# Reshaping a minibinder against the YjeF N-terminal domain of Nnr

The target was the YjeF N-terminal domain of Nnr, a bifunctional NAD(P)H-hydrate repair enzyme from *Thermofilum pendens*. Its binding site combined a largely hydrophobic patch of loop and helix residues with a neighbouring strand.

Target sequence: IKLLDREAAEKYGVKEEILMENAGASVARLAVSLIGLPMSAAVVCGPGNNGGDGLVAARHLSSMGADVKVFLVAAPDKLAGIVKENYERVVKAGIAVEVVDEERAEGLSEELSLFDVVVDALFGTGLSRPLEGVYRKVVEAINGSGSLVISVDIPSGVHGDTGQVLGVAVRADYTVTFGLPKLGNLMYPGAELGGELYVHHISYPRALLE

Starting minibinder, 76 residues: GIEVISMNVKPELVDEVFDMILDEIYEVIRSMPPEKYFNPPKVRVEGNRISVEAKTDSEKLRQFLAWVEELKRKYG

The predicted pose of the binder on its target:
């Protein structure tokens, strides 16, 4: 629930940036624990906080020795706040970033298939409308890649409160969610699409998880 | 191991039983020690059939499954 992030910052001083850093680190650690190093990782990032978690994951994976490429489904100049800051950190770290528009999405599946792992950081539990356009095509590319898929928070395209598919949804082998799982992580079809679900507390104050 | 418990619930009671199961799942989540990785129970509703899936890798999860079996005896 988005309320956990807000209360962590406002009541306990655990700023959103701290939570995002821990979230991205947990995704990177899971990927390395599953596959080992050396590995190649494609990190597919949307424009919001889920994409920010992905950008942090990319930086951690690169620091750990993975070959990382970020596929950013957003205009870089439209990124804001901590998402923009993490994008800039990725660029300064020398990690390859490719901006994906609708035309590029058409051939994306073939490139994604070359990676040991695809990190789905396109959309999290805040999604409320069916995926269309470039986002639908990117989801289809992830699903068609044949690579191991780790979703951040929830498979992109799954509604966080109902577990229902909004247009199209990623089919993940693993999902890493943060704090407490949303209903969409626990209910079918979202629960099935998420594969094995891992819940990471990412240093939320304990009182918020009770 | 993963265990699955399924029950067929009277149509007028499906929402109530589902809510009871969800509430218990969240109680399990809140009552377990904080861990980096935790694979909680999952639930499926198909019409009037409710299925609950959980790993049996802790005593708490085994107790949860026992509670679901009692719920099945009462409602299914």
């Amino acid at each position: 629930i988005k309320l956990l992030d807000r209360e962590a910052a406002e009541k306990y001083g655990v700023k959103e940036e701290i939570l995002m850093e821990n979230a991205g680190a947990s995704v990177a650690r899971l990927a390395v624990s599953l596959i080992g190093l050396p590995m190649s990782a494609a990190v597919v990032c949307g424009p919001g906080n889920n994409g920010g978690d992905g950008l942090v994951a990319a930086r951690h994976l690169s620091s750990m020795g993975a070959d990382v490429k970020v596929f950013l489904v957003a205009a870089p100049d439209k990124l804001a706040g901590i998402v923009k800051e993490n994008y800039e950190r990725v660029v300064k770290a020398g990690i390859a970033v490719e901006v994906v528009d609708e035309e590029r999405a058409e051939g994306l599946s073939e490139e994604l298939s070359l990676f040991d792992v695809v990190v789905d950081a396109l959309f999290g539990t805040g999604l409320s409308r069916p995926l269309e356009g470039v986002y639908r095509k990117v989801v289809e590319a992830i699903n068609g890649s044949g690579s191991l898929v780790i979703s951040v928070d929830i498979p992109s395209g799954v509604h966080g409160d109902t577990g229902q598919v909004l247009g199209v949804a990623v089919r993940a082998d693993y999902t890493v969610t943060f704090g407490l799982p949303k209903l969409g992580n626990l209910m079918y079809p979202g629960a099935e699409l998420g594969g094995e679900l891992y819940v990471h507390h990412i240093s939320y104050p304990r009182a918020l998880l009770e | 191991g993963i265990e699955v418990i399924s029950m067929n619930v009277k149509p007028e009671l499906v929402d109530e039983v589902f809510d009871m199961i969800l509430d218990e799942i969240y109680e399990v989540i809140r009552s377990m020690p904080p861990e980096k990785y935790f694979n909680p129970p999952k639930v499926r509703v198909e019409g009037n059939r409710i299925s609950v899936e959980a790993k049996t890798d802790s005593e708490k999860l085994r107790q949860f499954l026992a509670w679901v079996e009692e719920l099945k005896r009462k409602y299914g």

The target's patch included P181, L183, L186, M187 and Y188, and its strand ran through E196, L197, Y198 and V199. The binder met them with its first helix, a loop, and its second and third strands.

All structures and outcomes here were predicted by computation, not measured in experiments. Each trial made one or more substitutions in the parent, the best design up to that point, and was compared with it.

## Strands and helix around the hydrophobic patch

In trial 1, adding E53I to the binder was predicted to tighten binding. On the binder's third strand, glutamate had hydrogen-bonded to target Y188, whereas isoleucine packed against it. An uncharged side chain may have suited the aromatic ring better than a carboxylate, which is costly to withdraw from water. E53I was carried forward.

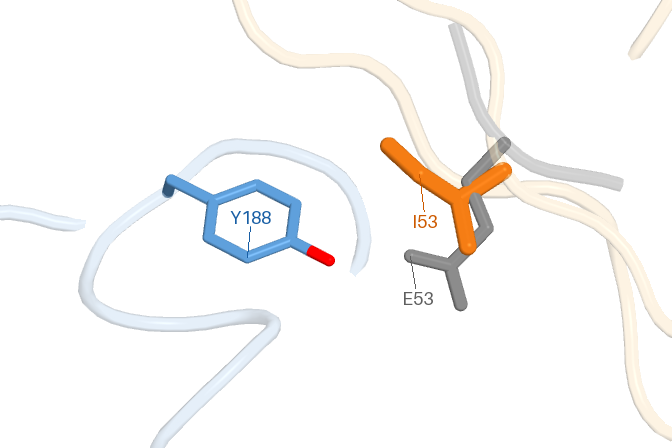
E53I beside target Y188, with the old side chain in gray, the new one in orange and the target in blue. The close-ups each come from a single predicted structure, whose polar contacts are dashed; the text follows the consensus of the predictions, so the two can differ.

With Y26F+E35Y+K42Y in trial 2, predicted binding suffered. Binder helix position 26 kept its packing but lost its hydrogen bond to the backbone of target P181. Loop position 35 let go of target S203, and second-strand position 42 lost hydrogen bonds to the backbone of target A191 and G195. Any of these polar losses could have mattered, and the parent stayed.

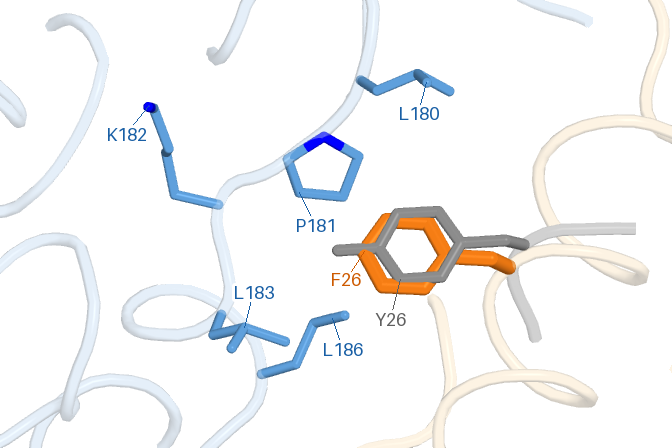
Y26F among target L180, P181, K182, L183 and L186.

Trial 3 tested F18R, a probable improvement in modelled binding. Phenylalanine in the binder's first helix had rested on target M187, which arginine only grazed. Meanwhile, binder L22 gained packing on target M187 and binder I25 on target L186, although binder F38 left target V199. The benefit may have come from the helix settling differently, since arginine's own contacts did not explain it. F18R joined E53I in the parent.

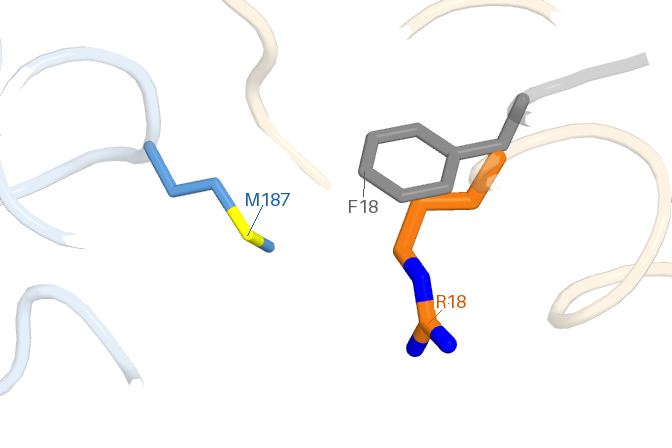
F18R beside target M187.

Once K42F was introduced in trial 4, the design was expected to bind about as tightly as before. Phenylalanine on the binder's second strand preserved lysine's packing against target L186 and A191, but could not hydrogen-bond to the backbone of target G195. New backbone hydrogen bonds from binder E35 to the target strand may have compensated. K42F was not kept.

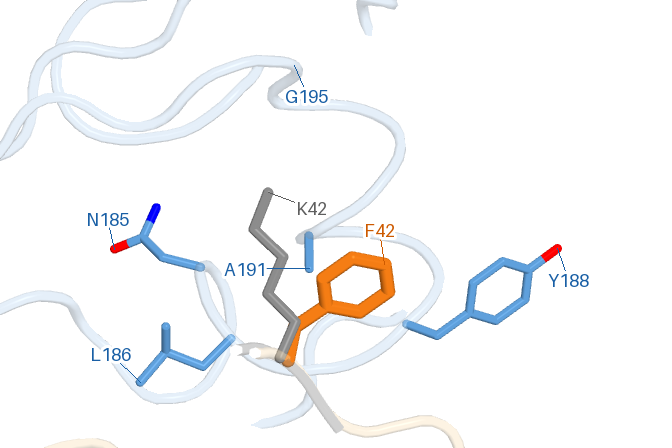
K42F among target N185, L186, Y188, A191 and G195.

## The binder's loop and second strand

In trial 5, adding F38V+V43W+R44W was predicted to make binding far weaker. Binder V43 had formed backbone hydrogen bonds with target L186 and Y188. Tryptophan there pressed on target M187 and lost the bond to Y188, a residue that binder W44 scarcely reached. Although binder V38 gained a backbone bond to target V199, the helix lost packing. The bulky rings may have disturbed the fit, and the set was discarded.

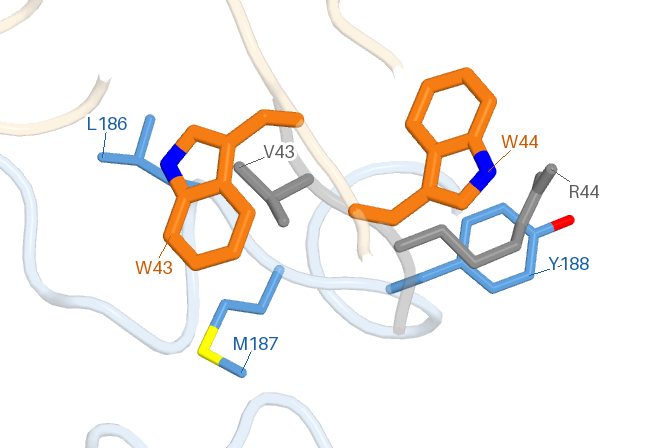
V43W+R44W beside target L186, M187 and Y188.

With Y37F+F38K+K55N in trial 6, computed binding was essentially unaffected. In the binder's loop, position 37 traded packing on target Y198 for a backbone hydrogen bond with target V199, while K38 took over against Y198. Third-strand position 55 lost only a marginal contact with target E196. The loop appeared to have found a comparable arrangement, and the parent was retained.

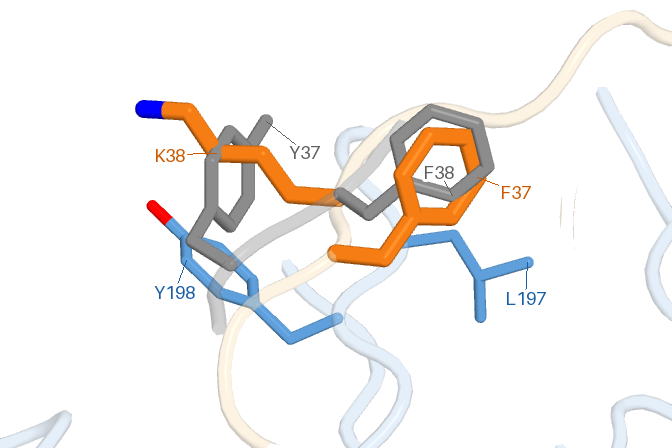
Y37F+F38K near target L197 and Y198, with the old binder overlaid on the new pose.

Trial 7 brought I29S+N39K+V43L, a probable large impairment of modelled binding. Binder S29, in the helix, still touched target P181, and loop residue K39 gained a salt bridge to target E196 and a hydrogen bond to target Y198. Binder L43 kept its backbone bonds and reached target M187. These contacts did not explain the decline, though less hydrophobic surface at 29 or extra bulk at 43 might have contributed. None was kept.

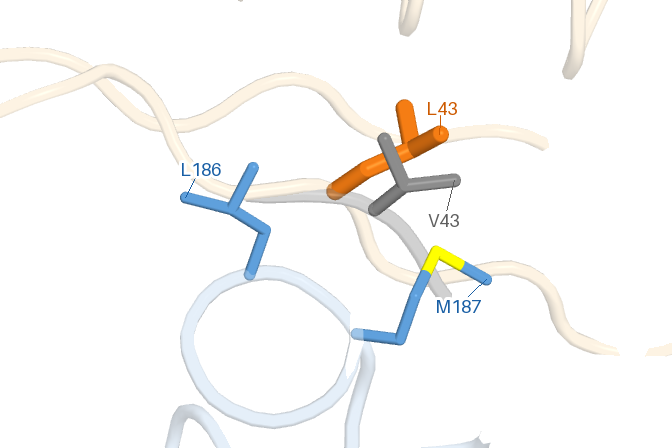
V43L beside target L186 and M187.

Once Y37F was introduced alone in trial 8, predicted binding was neither clearly tighter nor weaker. The binder's tyrosine had leaned on target Y198, and phenylalanine extended that packing to target Y174 and E196. The hydroxyl therefore seemed dispensable at this loop position, but touching more residues brought no evident gain. The parent remained.

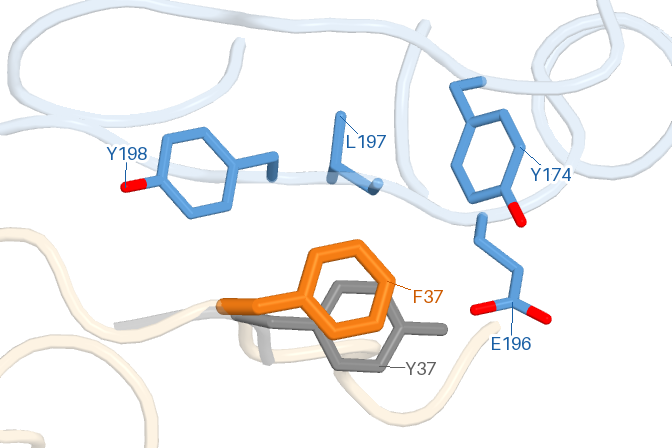
Y37F among target Y174, E196, L197 and Y198.

In trial 9, adding V43Y was expected to weaken binding greatly. Tyrosine preserved the backbone bonds to target L186 and Y188 and added packing on target L186 and M187. However, binder helix residues L22, I25 and Y26 lost packing on target M187, L186 and P181, respectively. A large side chain at 43 may have competed with the helix for the patch. V43Y was dropped, like the earlier designs that enlarged this valine.

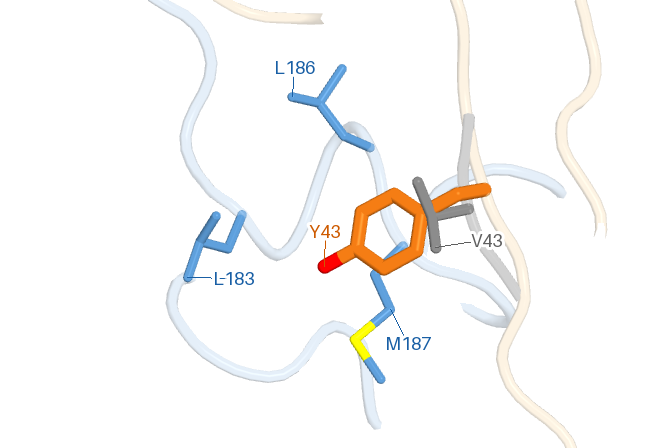
V43Y beside target L183, L186 and M187.

## The first helix and adjoining loop

With I29Y+F38V+N39Y in trial 10, modelled binding declined. Binder I29 had packed on target P181, and tyrosine also reached target L180 and V199 and hydrogen-bonded to target H201. Binder positions 38 and 39 stayed at the fringe of the interface, while binder R30 lost its hydrogen bond to the backbone of target L209. The contacts singled out no cause, and the parent stood.

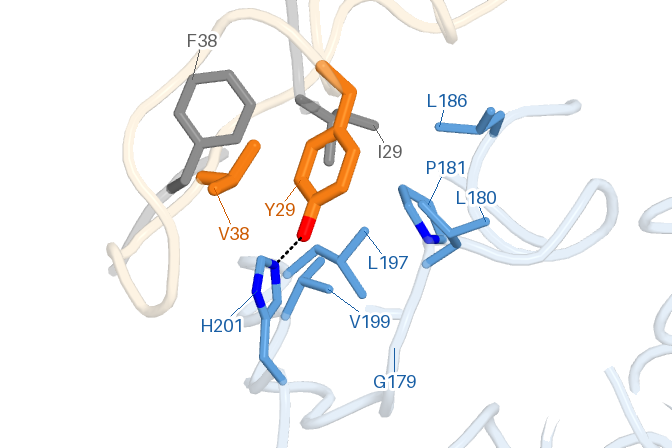
I29Y+F38V with target L180, P181, L197, V199 and H201 among the surrounding residues.

Trial 11 tested Y26V, a probable severe setback for predicted binding. Binder Y26 had lain against target L180, P181, L183 and L186, with a hydrogen bond to the P181 backbone. Valine made no lasting contact with the target. It was presumably too short to span the gap from the helix, and it was not carried forward.

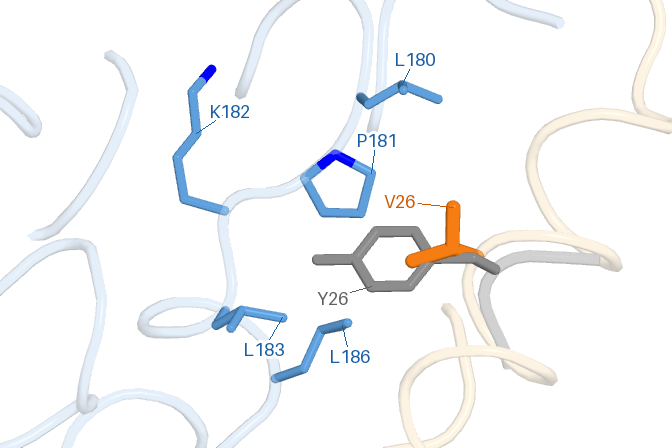
Y26V with target L180, P181, K182, L183 and L186.

Once Y26I was introduced in trial 12, the design was predicted to be a weaker binder. Isoleucine retained packing on target P181 and L186 but lost target L180, L183 and the hydrogen bond. Its slightly longer reach may explain why it cost less than valine. The parent kept tyrosine, which offered both a broad ring and a polar tip.

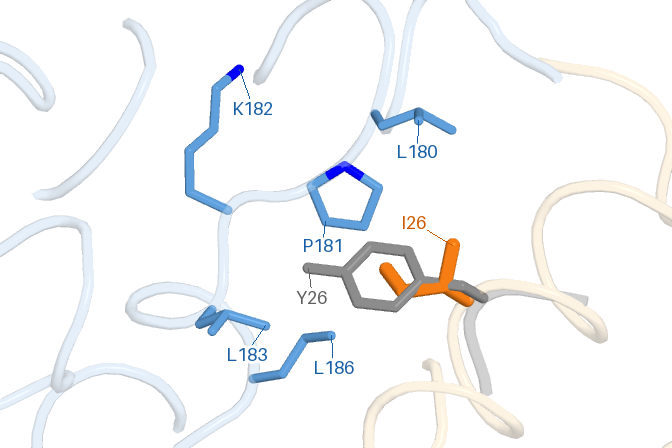
Y26I with target L180, P181, K182, L183 and L186.

In trial 13, adding P34Y was expected to leave binding much the same. Proline in the binder's loop had packed on target H201. Tyrosine did too, while also reaching target L209 and hydrogen-bonding to target R206. Losses elsewhere, including binder I25 against target L186, may have offset these gains. Proline stayed.

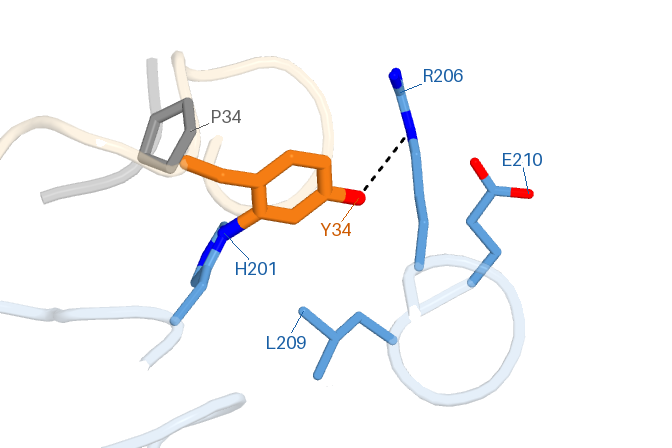
P34Y among target H201, R206, L209 and E210.

With P34S+F38E+I53T in trial 14, computed binding hardly changed. Binder S34 and T53 only brushed target H201 and Y188, respectively, where their predecessors had packed. In exchange, binder E38 settled against target Y198 and binder E35 gained backbone hydrogen bonding with target H201. The changes may have cancelled, or being uncharged may have mattered more at 53 than close packing. The parent was unchanged.

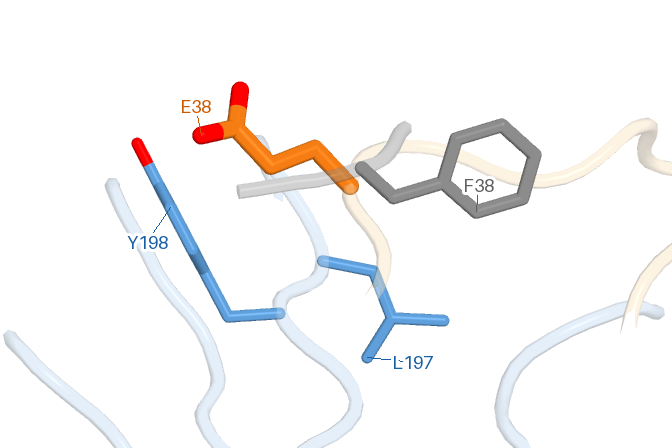
F38E beside target L197 and Y198.

## The target's strand and Y188

Trial 15 combined S6A+Y37I+R44K, a probable improvement in predicted binding. Where binder Y37 had rested on target Y198, isoleucine packed on target V199 and H201 and formed a backbone hydrogen bond with V199. Binder N39 gained a backbone bond to target L197, and binder F38 packed on target E196 and Y198.

Isoleucine favors an extended backbone and may have helped align the loop with the target strand, but this trial could not apportion credit. Binder position 44 packed on target Y188 before and after, while first-strand position 6 had no stable target contact in either form. All three substitutions entered the parent.

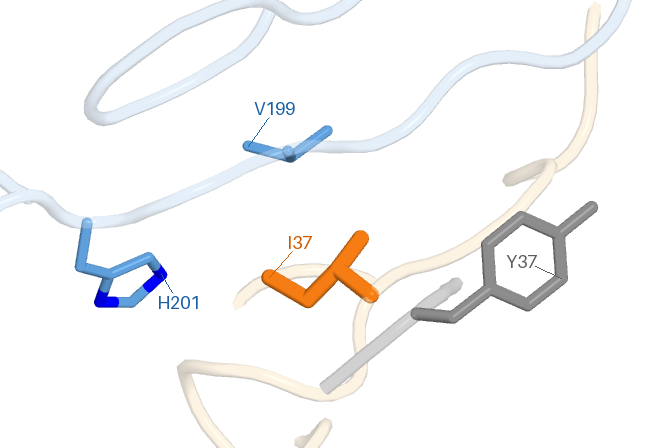
Y37I beside target V199 and H201, with the old binder overlaid on the new pose.

Once K44I was introduced in trial 16, modelled binding became weaker. Isoleucine on the binder's second strand packed against target Y188, as lysine had. The helix gained contact with target L186, but binder I37 lost packing on target V199, and binder F38 on target E196 and Y198. The cost may thus have arisen indirectly, in the loop. Lysine was retained.

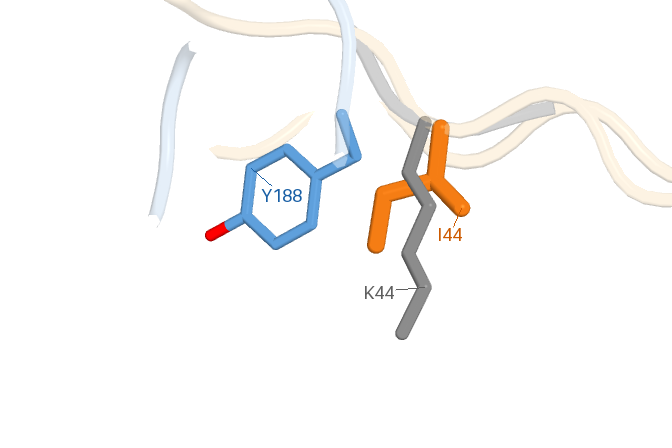
K44I beside target Y188.

In trial 17, adding K44R, which restored the starting residue, was predicted to weaken binding. Arginine also packed on target Y188, while binder R30 lost packing on target E210 and binder P40 on target L186. A salt bridge appeared between binder K55 and target E196, so the contacts offered no clear explanation. This reversal did suggest that lysine contributed in its own right, through more than positive charge. The parent kept K44.

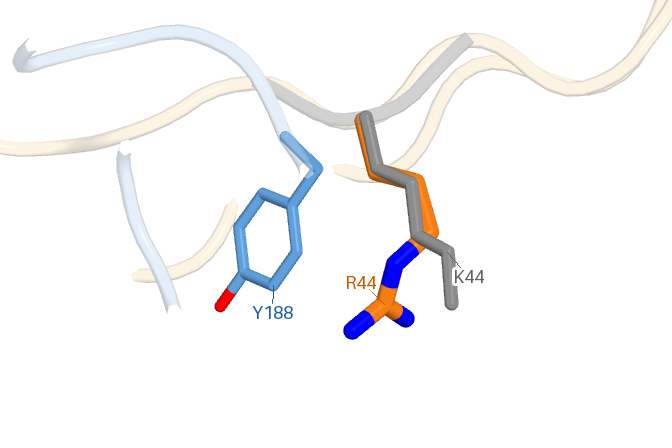
K44R beside target Y188.

## The interface as a whole

The best design came from trial 15 and carried S6A+F18R+Y37I+R44K+E53I. It was predicted to bind far better than the starting design, with moderate confidence in the modelled interface.

Final sequence: GIEVIAMNVKPELVDEVRDMILDEIYEVIRSMPPEKIFNPPKVKVEGNRISVIAKTDSEKLRQFLAWVEELKRKYG

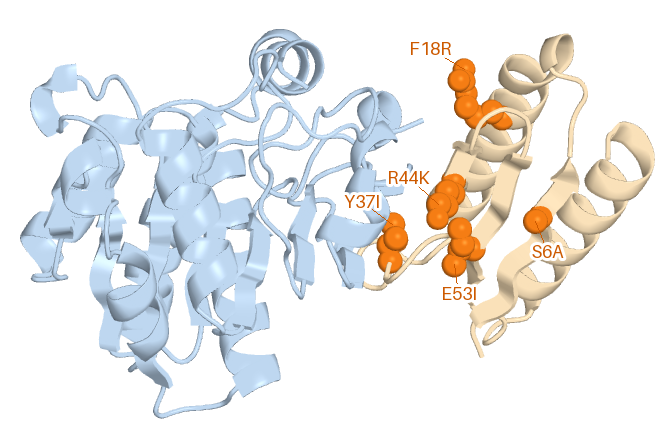
The whole final complex, with the target in pale blue, the binder in pale orange and side chains that differ from the start as orange spheres.

Against this target, the predictions favored tyrosine at binder position 26, covering target P181, L183 and L186 and hydrogen-bonding to the P181 backbone. They also favored a compact valine at binder position 43, whose backbone paired with target L186 and Y188. Around target Y188, they preferred lysine to arginine or isoleucine at binder position 44, and isoleucine to glutamate at 53. Near target M187, arginine was preferred to phenylalanine at binder position 18.

The binder's loop tolerated several changes. Its favored arrangement lay along target L197 to V199 with isoleucine at 37, although that substitution was never tested alone. The predictions argued against shorter aliphatic residues at 26, against larger residues at 43, and against judging a substitution only by the contacts it added.